# Mutating a minibinder against a DUF177 protein

The target is a DUF177 domain-containing protein from a Chlamydiota bacterium.

Target sequence: MSSEQVLIDLRNLEGGEQCTLKGVLPPASLALDPSETKQFSVIDYKLEVQKVGESLLVRADIRGEQKNPCRICNKMLVSLIEVFQASEVMPLDDIKGYKVDLTTLIRNLFLVEAFDIVECNSGSCIERNEVENFLKRKRLSSSPFDSLT

Starting binder: SEARKLRRYLRRILRRLDRRSGEPGFEDLYEKNEEFRKIFEKYIEKYINKKSSLRSAVEEFLEEAEKIIGGFSIEALEMIALIFIKLYRIFRN

A model of the two together, with the target as the first chain:
Amino acid sequence: MSSEQVLIDLRNLEGGEQCTLKGVLPPASLALDPSETKQFSVIDYKLEVQKVGESLLVRADIRGEQKNPCRICNKMLVSLIEVFQASEVMPLDDIKGYKVDLTTLIRNLFLVEAFDIVECNSGSCIERNEVENFLKRKRLSSSPFDSLT
Amino acid sequence: SEARKLRRYLRRILRRLDRRSGEPGFEDLYEKNEEFRKIFEKYIEKYINKKSSLRSAVEEFLEEAEKIIGGFSIEALEMIALIFIKLYRIFRN
Repeated sequence: MSSEQVLIDLRNLEGGEQCTLKGVLPPASLALDPSETKQFSVIDYKLEVQKVGESLLVRADIRGEQKNPCRICNKMLVSLIEVFQASEVMPLDDIKGYKVDLTTLIRNLFLVEAFDIVECNSGSCIERNEVENFLKRKRLSSSPFDSLT
Repeated sequence: SEARKLRRYLRRILRRLDRRSGEPGFEDLYEKNEEFRKIFEKYIEKYINKKSSLRSAVEEFLEEAEKIIGGFSIEALEMIALIFIKLYRIFRN
């Protein structure tokens, strides 16, 4: 696995200038189990970074795709993951030197928008009523705990 | 701090789920009700720190939170479980 990093040099931010970082991260950058990692495409990012006092102000646009099966019928679905203009303030108190790694920030913002459960037909899977009638005959409705382990 | 980081990502997750679900705003409830906020953070922290199973954390959360806001719909239960799982993915590293 590549240990790609998204680095910014603080010396490029002196004088209050805004710096733009663009690039692509592999799905391994999400630091998930391999079975989860293969759900994801490469991750496109654009960061606008400026230094304000002892903090970085980061504005992020992040994009990727994720494959998940429909929770009802198991048809594989491709979902677009988008982070639009997310703003973060990153304190610089513990940073040594002049380079800051923004990879984990990208990862965390992306994972907030990722999908854990999806359903085809925009949430109205054609097979839903048939499956729900079958499950009612068994007793309790499906629990998210039963499908999330 | 880790607590501030947890609150920040929890707010983002709540906002995302409110956009998707059409349920009354969990983000708004979290922001306006301190008692609900403290209960939520308590059980999320237990789960993330591996001091509780997911099922136990959600069940105990629901018991305590129900006293504040009444019963939960099945959709709300699913959303709460998804919040815990999402935070675990983010913080398990």

Every structure and binding effect here is a model's prediction, not a measurement.

## L54F and I90T

Binder L54 rests against target F145, while I90 lies against target N108 and V112. Is predicted binding tighter, looser or the same with L54F and I90T?

Far looser. The model cannot place this mutant confidently, so the cause is unclear, though a small, polar threonine may cover V112 poorly.

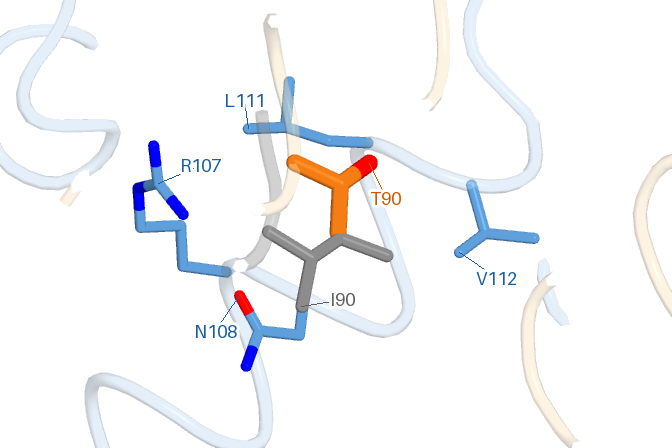
I90T near target R107, N108, L111 and V112, with the old side chain gray, the new one orange and the target blue. In every panel, a dashed line is a polar contact in that particular model; the discussion ignores those that don't recur across predictions.

## R20L and V58Y

Binder R20 touches target F115, and V58 touches target F145. Do R20L and V58Y help or hurt predicted binding?

Neither, so the parent sequence stays. Neither new residue keeps a steady contact, which suggests the old ones contribute little here.

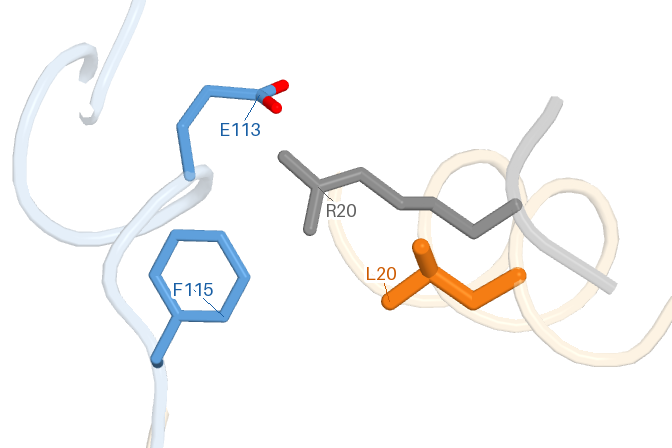
R20L with target E113 and F115.

## R55F and N93E

Binder R55 lies against target F145 and forms a salt bridge with D146, while N93 grazes target A31 and R107. Can the R55F, N93E mutant out-bind the parent sequence?

No, it is predicted to fall short, and its placement is uncertain. Phenylalanine cannot make the salt bridge, which may matter, but N93E could also be responsible.

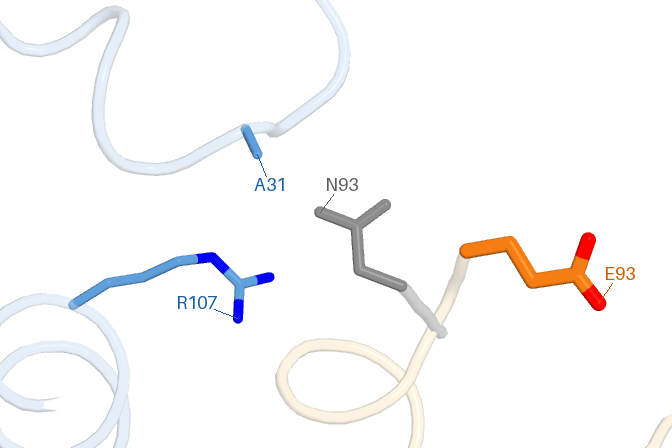
N93E with target A31 and R107.

## I13V and R20H

Binder I13 sits against target V112, and R20 against target F115. Is the binder expected to be worse after I13V and R20H?

No, it is predicted to bind better, and both mutations carry forward. V13 still meets V112, H20 has no stable partner, and binder R16 loses its hydrogen bond to the V112 backbone. These contacts don't explain the gain.

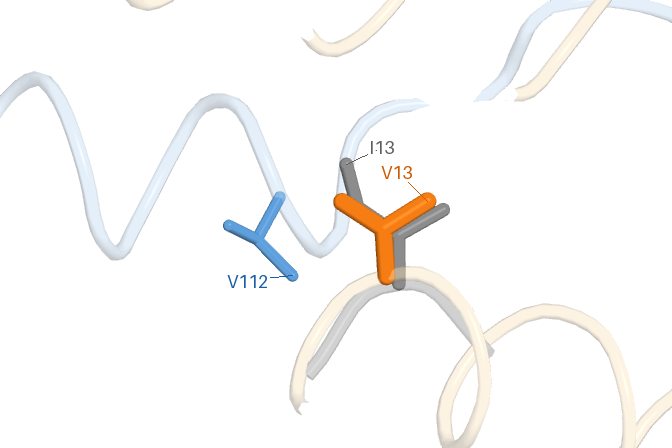
I13V with target V112.

## K86R and R92K

Binder K86 hydrogen-bonds to the backbone of target L111, V112 and A114 and pairs with D116. Binder R92 pairs with target E36. Do K86R and R92K make modelled binding tighter, looser or no different?

Looser. Both salt bridges survive and K92 reaches target L32, but R86 misses the L111 backbone. Lysine's compact tip may fit this cluster of carbonyls better than arginine's flat one, although R92K may share the blame.

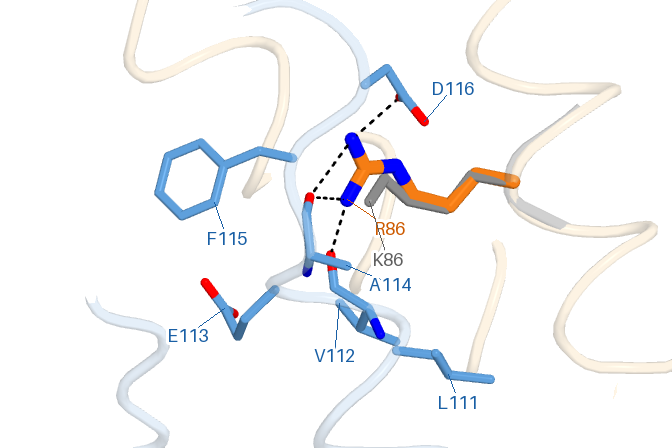
K86R with target residues L111 through D116.

## Y9L and V13Y

Binder Y9 covers target N108 and V112, and V13 also meets V112. Do Y9L and V13Y hurt or help in the model?

They hurt badly, leaving no reliable bound structure. Leucine may cover too little of the target helix, or tyrosine may crowd a spot that accommodates valine and isoleucine.

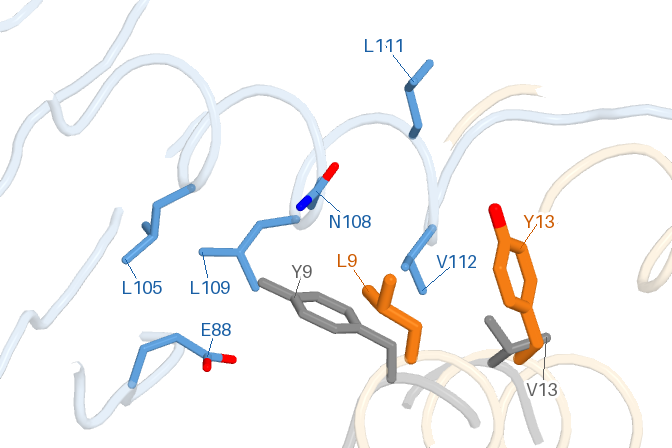
Y9L and V13Y with target N108, L109, L111 and V112.

## L77M

Binder L77 only brushes target P144. Can L77M out-bind the parent sequence?

Yes, it is predicted to, and it becomes the new parent. M77 settles against P144, probably because its longer, flexible side chain reaches a nonpolar ring that branched leucine nearly misses.

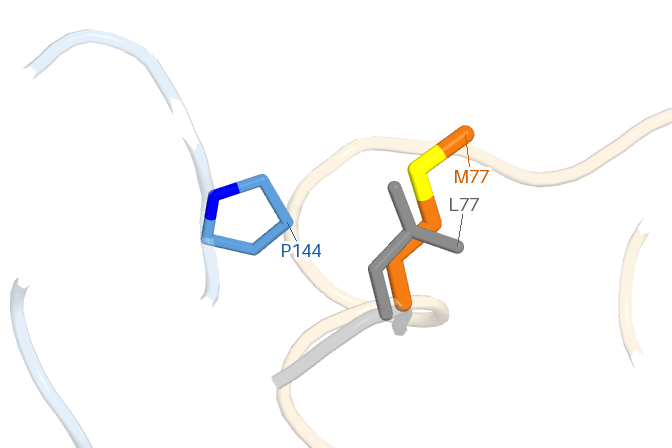
L77M with target P144.

## R16I and E59V

Binder R16 forms a salt bridge with target E113 and hydrogen-bonds to its backbone, while E59 leans on target F145. Is predicted binding worse after R16I and E59V?

Yes, much worse, and the model finds no convincing way to dock the mutant. Isoleucine can make neither of arginine's polar interactions, a plausible cause, though E59V is not ruled out.

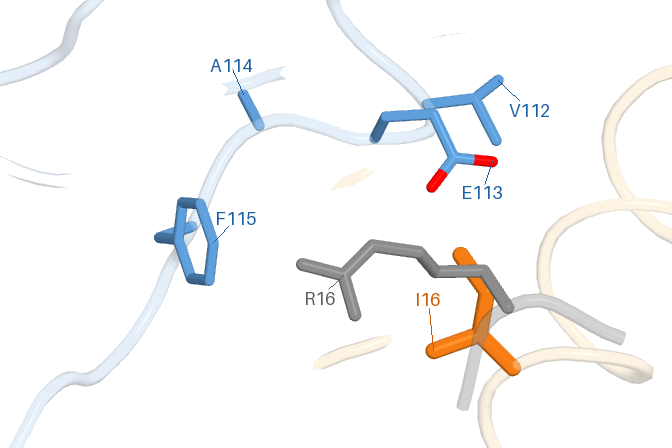
R16I with target V112, E113, A114 and F115.

## E78H

Binder E78 pairs with target R71, hydrogen-bonds to S147 and touches L148. What is the predicted verdict on E78H: tighter, looser or the same?

About the same, and the parent sequence stays. H78 gives up the salt bridge and only skims S147 and L148. Why this costs so little is unclear.

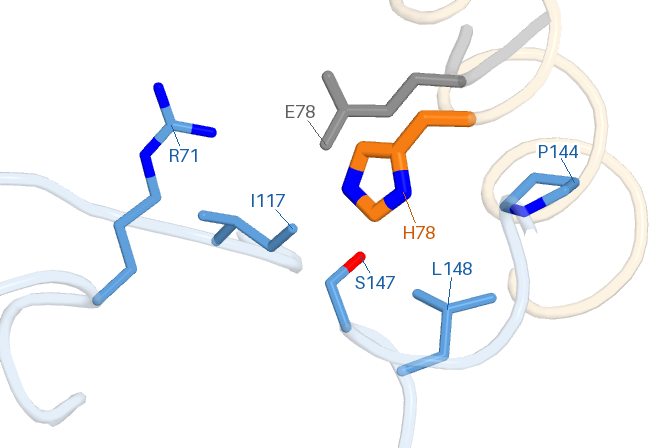
E78H with target R71, S147 and L148.

## S21Y and A81G

Binder S21 has no lasting target contact, and A81 just grazes target F145 and L148. Do S21Y and A81G help or hurt modelled binding?

They help, and both join the parent sequence. Neither gains a contact, while binder K86 and I90 lose packing against target V112 and L111, respectively. The contacts offer no explanation for the improvement.

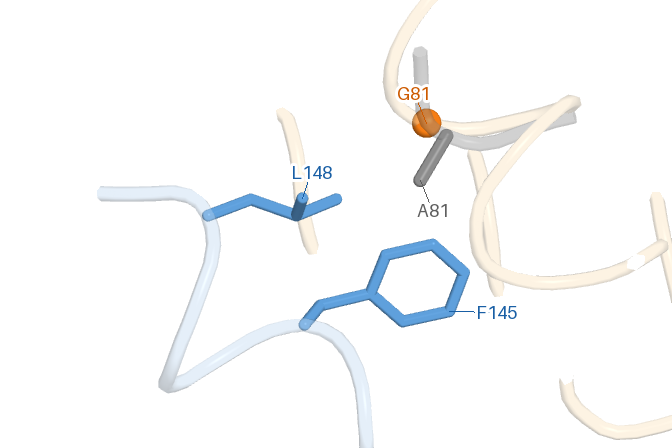
A81G with target F145 and L148.

## E78H with Y21 and G81 in place

In this parent, binder E78 pairs with target R71 and rests on I117. Can E78H out-bind it?

No, it is predicted to bind worse. H78 holds no steady contact, and a mostly neutral histidine is a poor partner for arginine. Since the same mutation was tolerated earlier, the value of E78 seems to depend on the surrounding sequence.

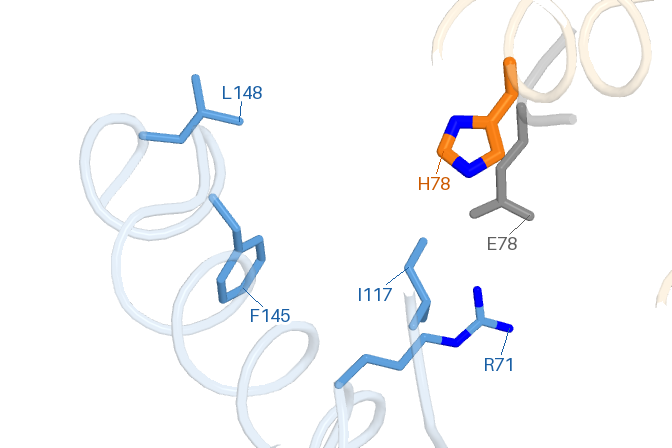
E78H with target R71, I117, F145 and L148.

## L54F and I74W

Neither binder L54 nor I74 now touches the target consistently. Is the binder expected to be worse after L54F and I74W?

No, predicted binding improves, and both mutations are kept. F54 meets target F145, L148 and T149, while W74 spreads across R139, S142, S143 and P144. Binder E75 also gains a salt bridge with R139, and K86 packs against V112 again.

The large rings probably span gaps to the target's C-terminal stretch, though their shares of the gain can't be separated. The earlier setback with L54F may therefore reflect I90T or the different parent.

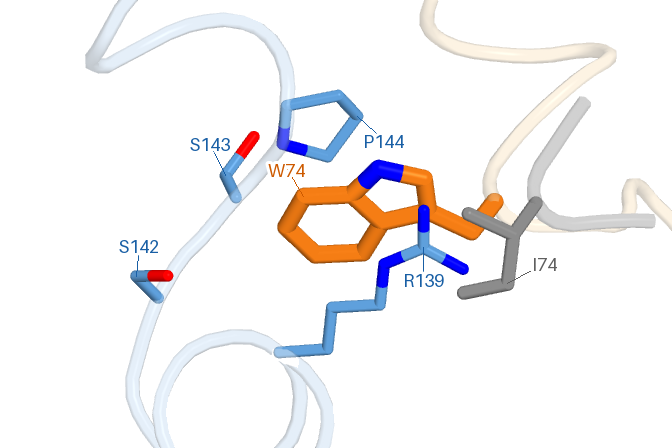
I74W with target R139, S142, S143 and P144.

## H20K and E78H

Binder H20 lightly touches target I117, while E78 pairs with target R71 and lies against I117 and P144. Is predicted binding tighter, looser or the same with H20K and E78H?

Far looser. K20 pairs with target D116, and H78 trades R71 for L148 and the P144 backbone. Binder R16 also picks up D116 but loses the E113 backbone, and R19 loses its salt bridge to E113. The new contacts apparently don't make up for those surrendered.

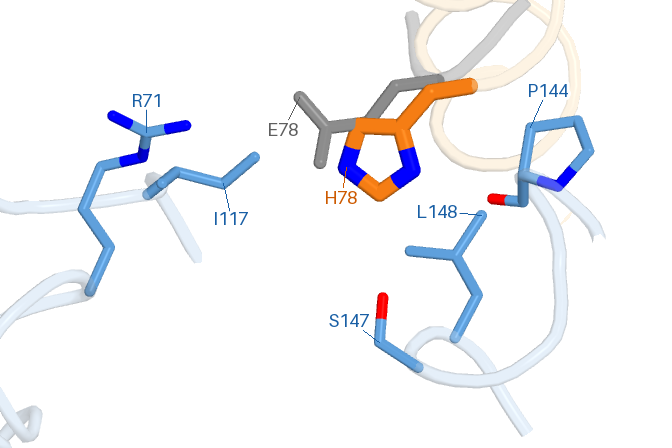
E78H with target R71, I117, P144 and L148.

## V58A and E78H

Binder V58 touches target F145, and E78 holds target R71, I117 and P144. Do V58A and E78H hurt or help predicted binding?

They hurt a great deal. A58 still reaches F145, but H78 lacks the salt bridge, binder W74 slips off target S142 and S143, and M77 leaves F145. Packing along this stretch seems to loosen, through either mutation or both.

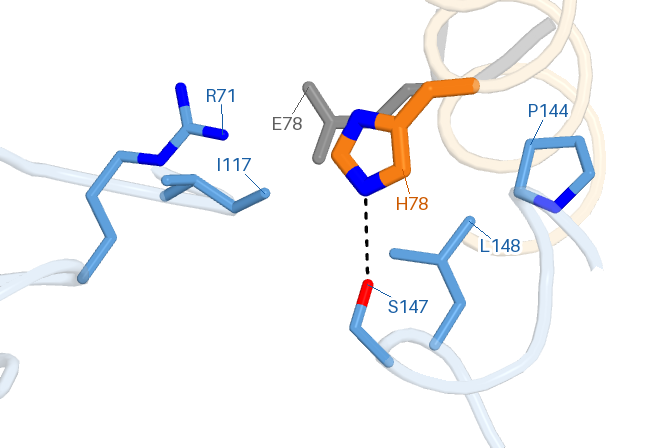
E78H with target R71, I117, P144 and L148.

## E75K and R89Y

Binder E75 pairs with target R139. Binder R89 pairs with target E36 and lies against L32 and L111. Can the E75K, R89Y mutant out-bind the parent sequence?

No, it falls short in the model. K75 finds no partner, and binder W74 loses R139 too. Y89 touches target L32 and F115 and hydrogen-bonds to E36, but carries no charge. Losing these salt bridges is the likely cost.

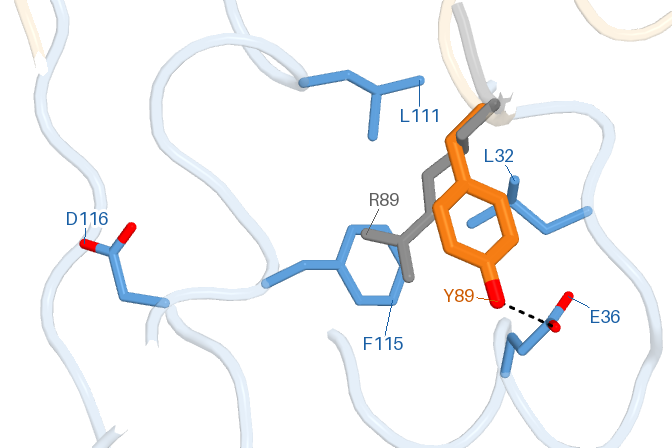
R89Y with target L32, E36, L111 and F115.

## F54W and I85V

Binder F54 contacts target F145, L148 and T149, and I85 also meets L148. Is predicted binding worse after F54W and I85V?

Yes, it is worse. W54 keeps F145 and L148 but loses T149, and V85 no longer holds L148. Valine may be too short, or tryptophan the wrong shape.

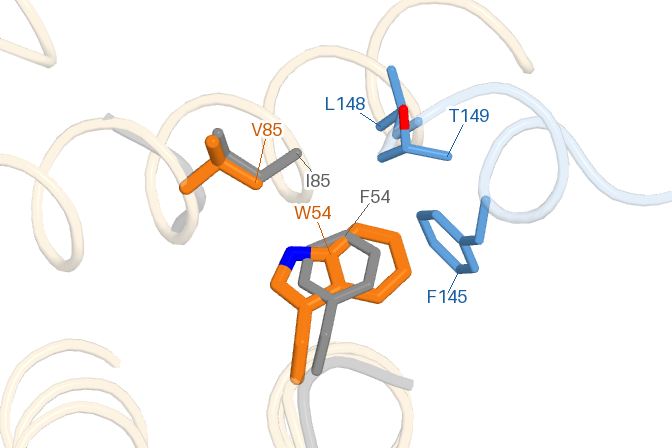
F54W and I85V with target F145, L148 and T149.

## E78H and R89I

Binder E78 and R89 form salt bridges with target R71 and E36, respectively. Do E78H and R89I leave modelled binding tighter, looser or the same?

Far looser. H78 reaches target P144 and L148, and I89 touches F115, but both salt bridges are gone. Binder R92 also ends up near target R107, a like charge. Poorer charge matching probably contributes.

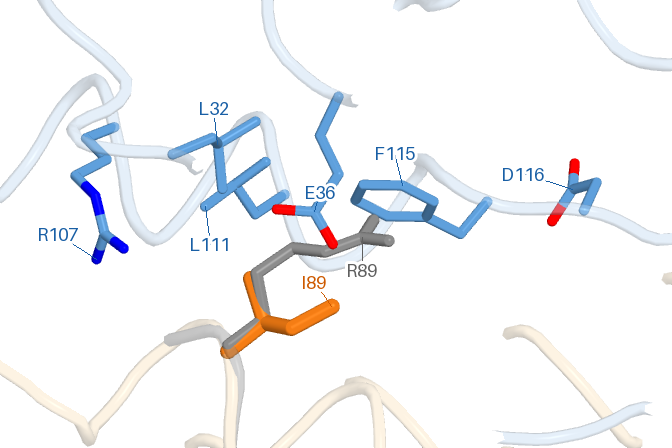
E78H is not drawn here; R89I appears with target L32, E36, R107 and F115.

## What this target wants

The best design carries I13V, R20H, S21Y, L54F, I74W, L77M and A81G. It is predicted to bind far better than the starting binder, with a confidently modelled interface.

Final binder: SEARKLRRYLRRVLRRLDRHYGEPGFEDLYEKNEEFRKIFEKYIEKYINKKSSFRSAVEEFLEEAEKIIGGFSWEAMEMIGLIFIKLYRIFRN

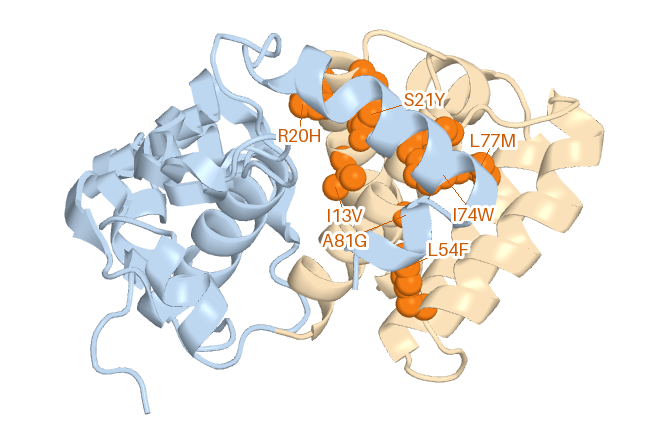
The final complex, with the target pale blue, the binder pale orange and the mutated side chains as orange spheres.

The predictions favor nonpolar cover for two parts of the target. Around V112, the binder uses aromatic Y9, small V13 and aliphatic I90. Along the stretch from R139 to T149, it uses large rings at 54 and 74, methionine at 77 and isoleucine at 85.

They also favor matched charges around that packing. Binder R8 and R12 face target E88, R16 and R19 face E113, R55 faces D146, and R89 faces E36. Binder E75 and E78 answer target R139 and R71, while K86 serves both D116 and the nearby backbone.

Avoid trading these salt bridges for neutral side chains, shrinking 9, 85 or 90, or putting a bulky ring at 13. Most of these cautions come from paired mutations, so individual blame is uncertain, and E78H shows that a change tolerated in one parent can be predicted to hurt in the next.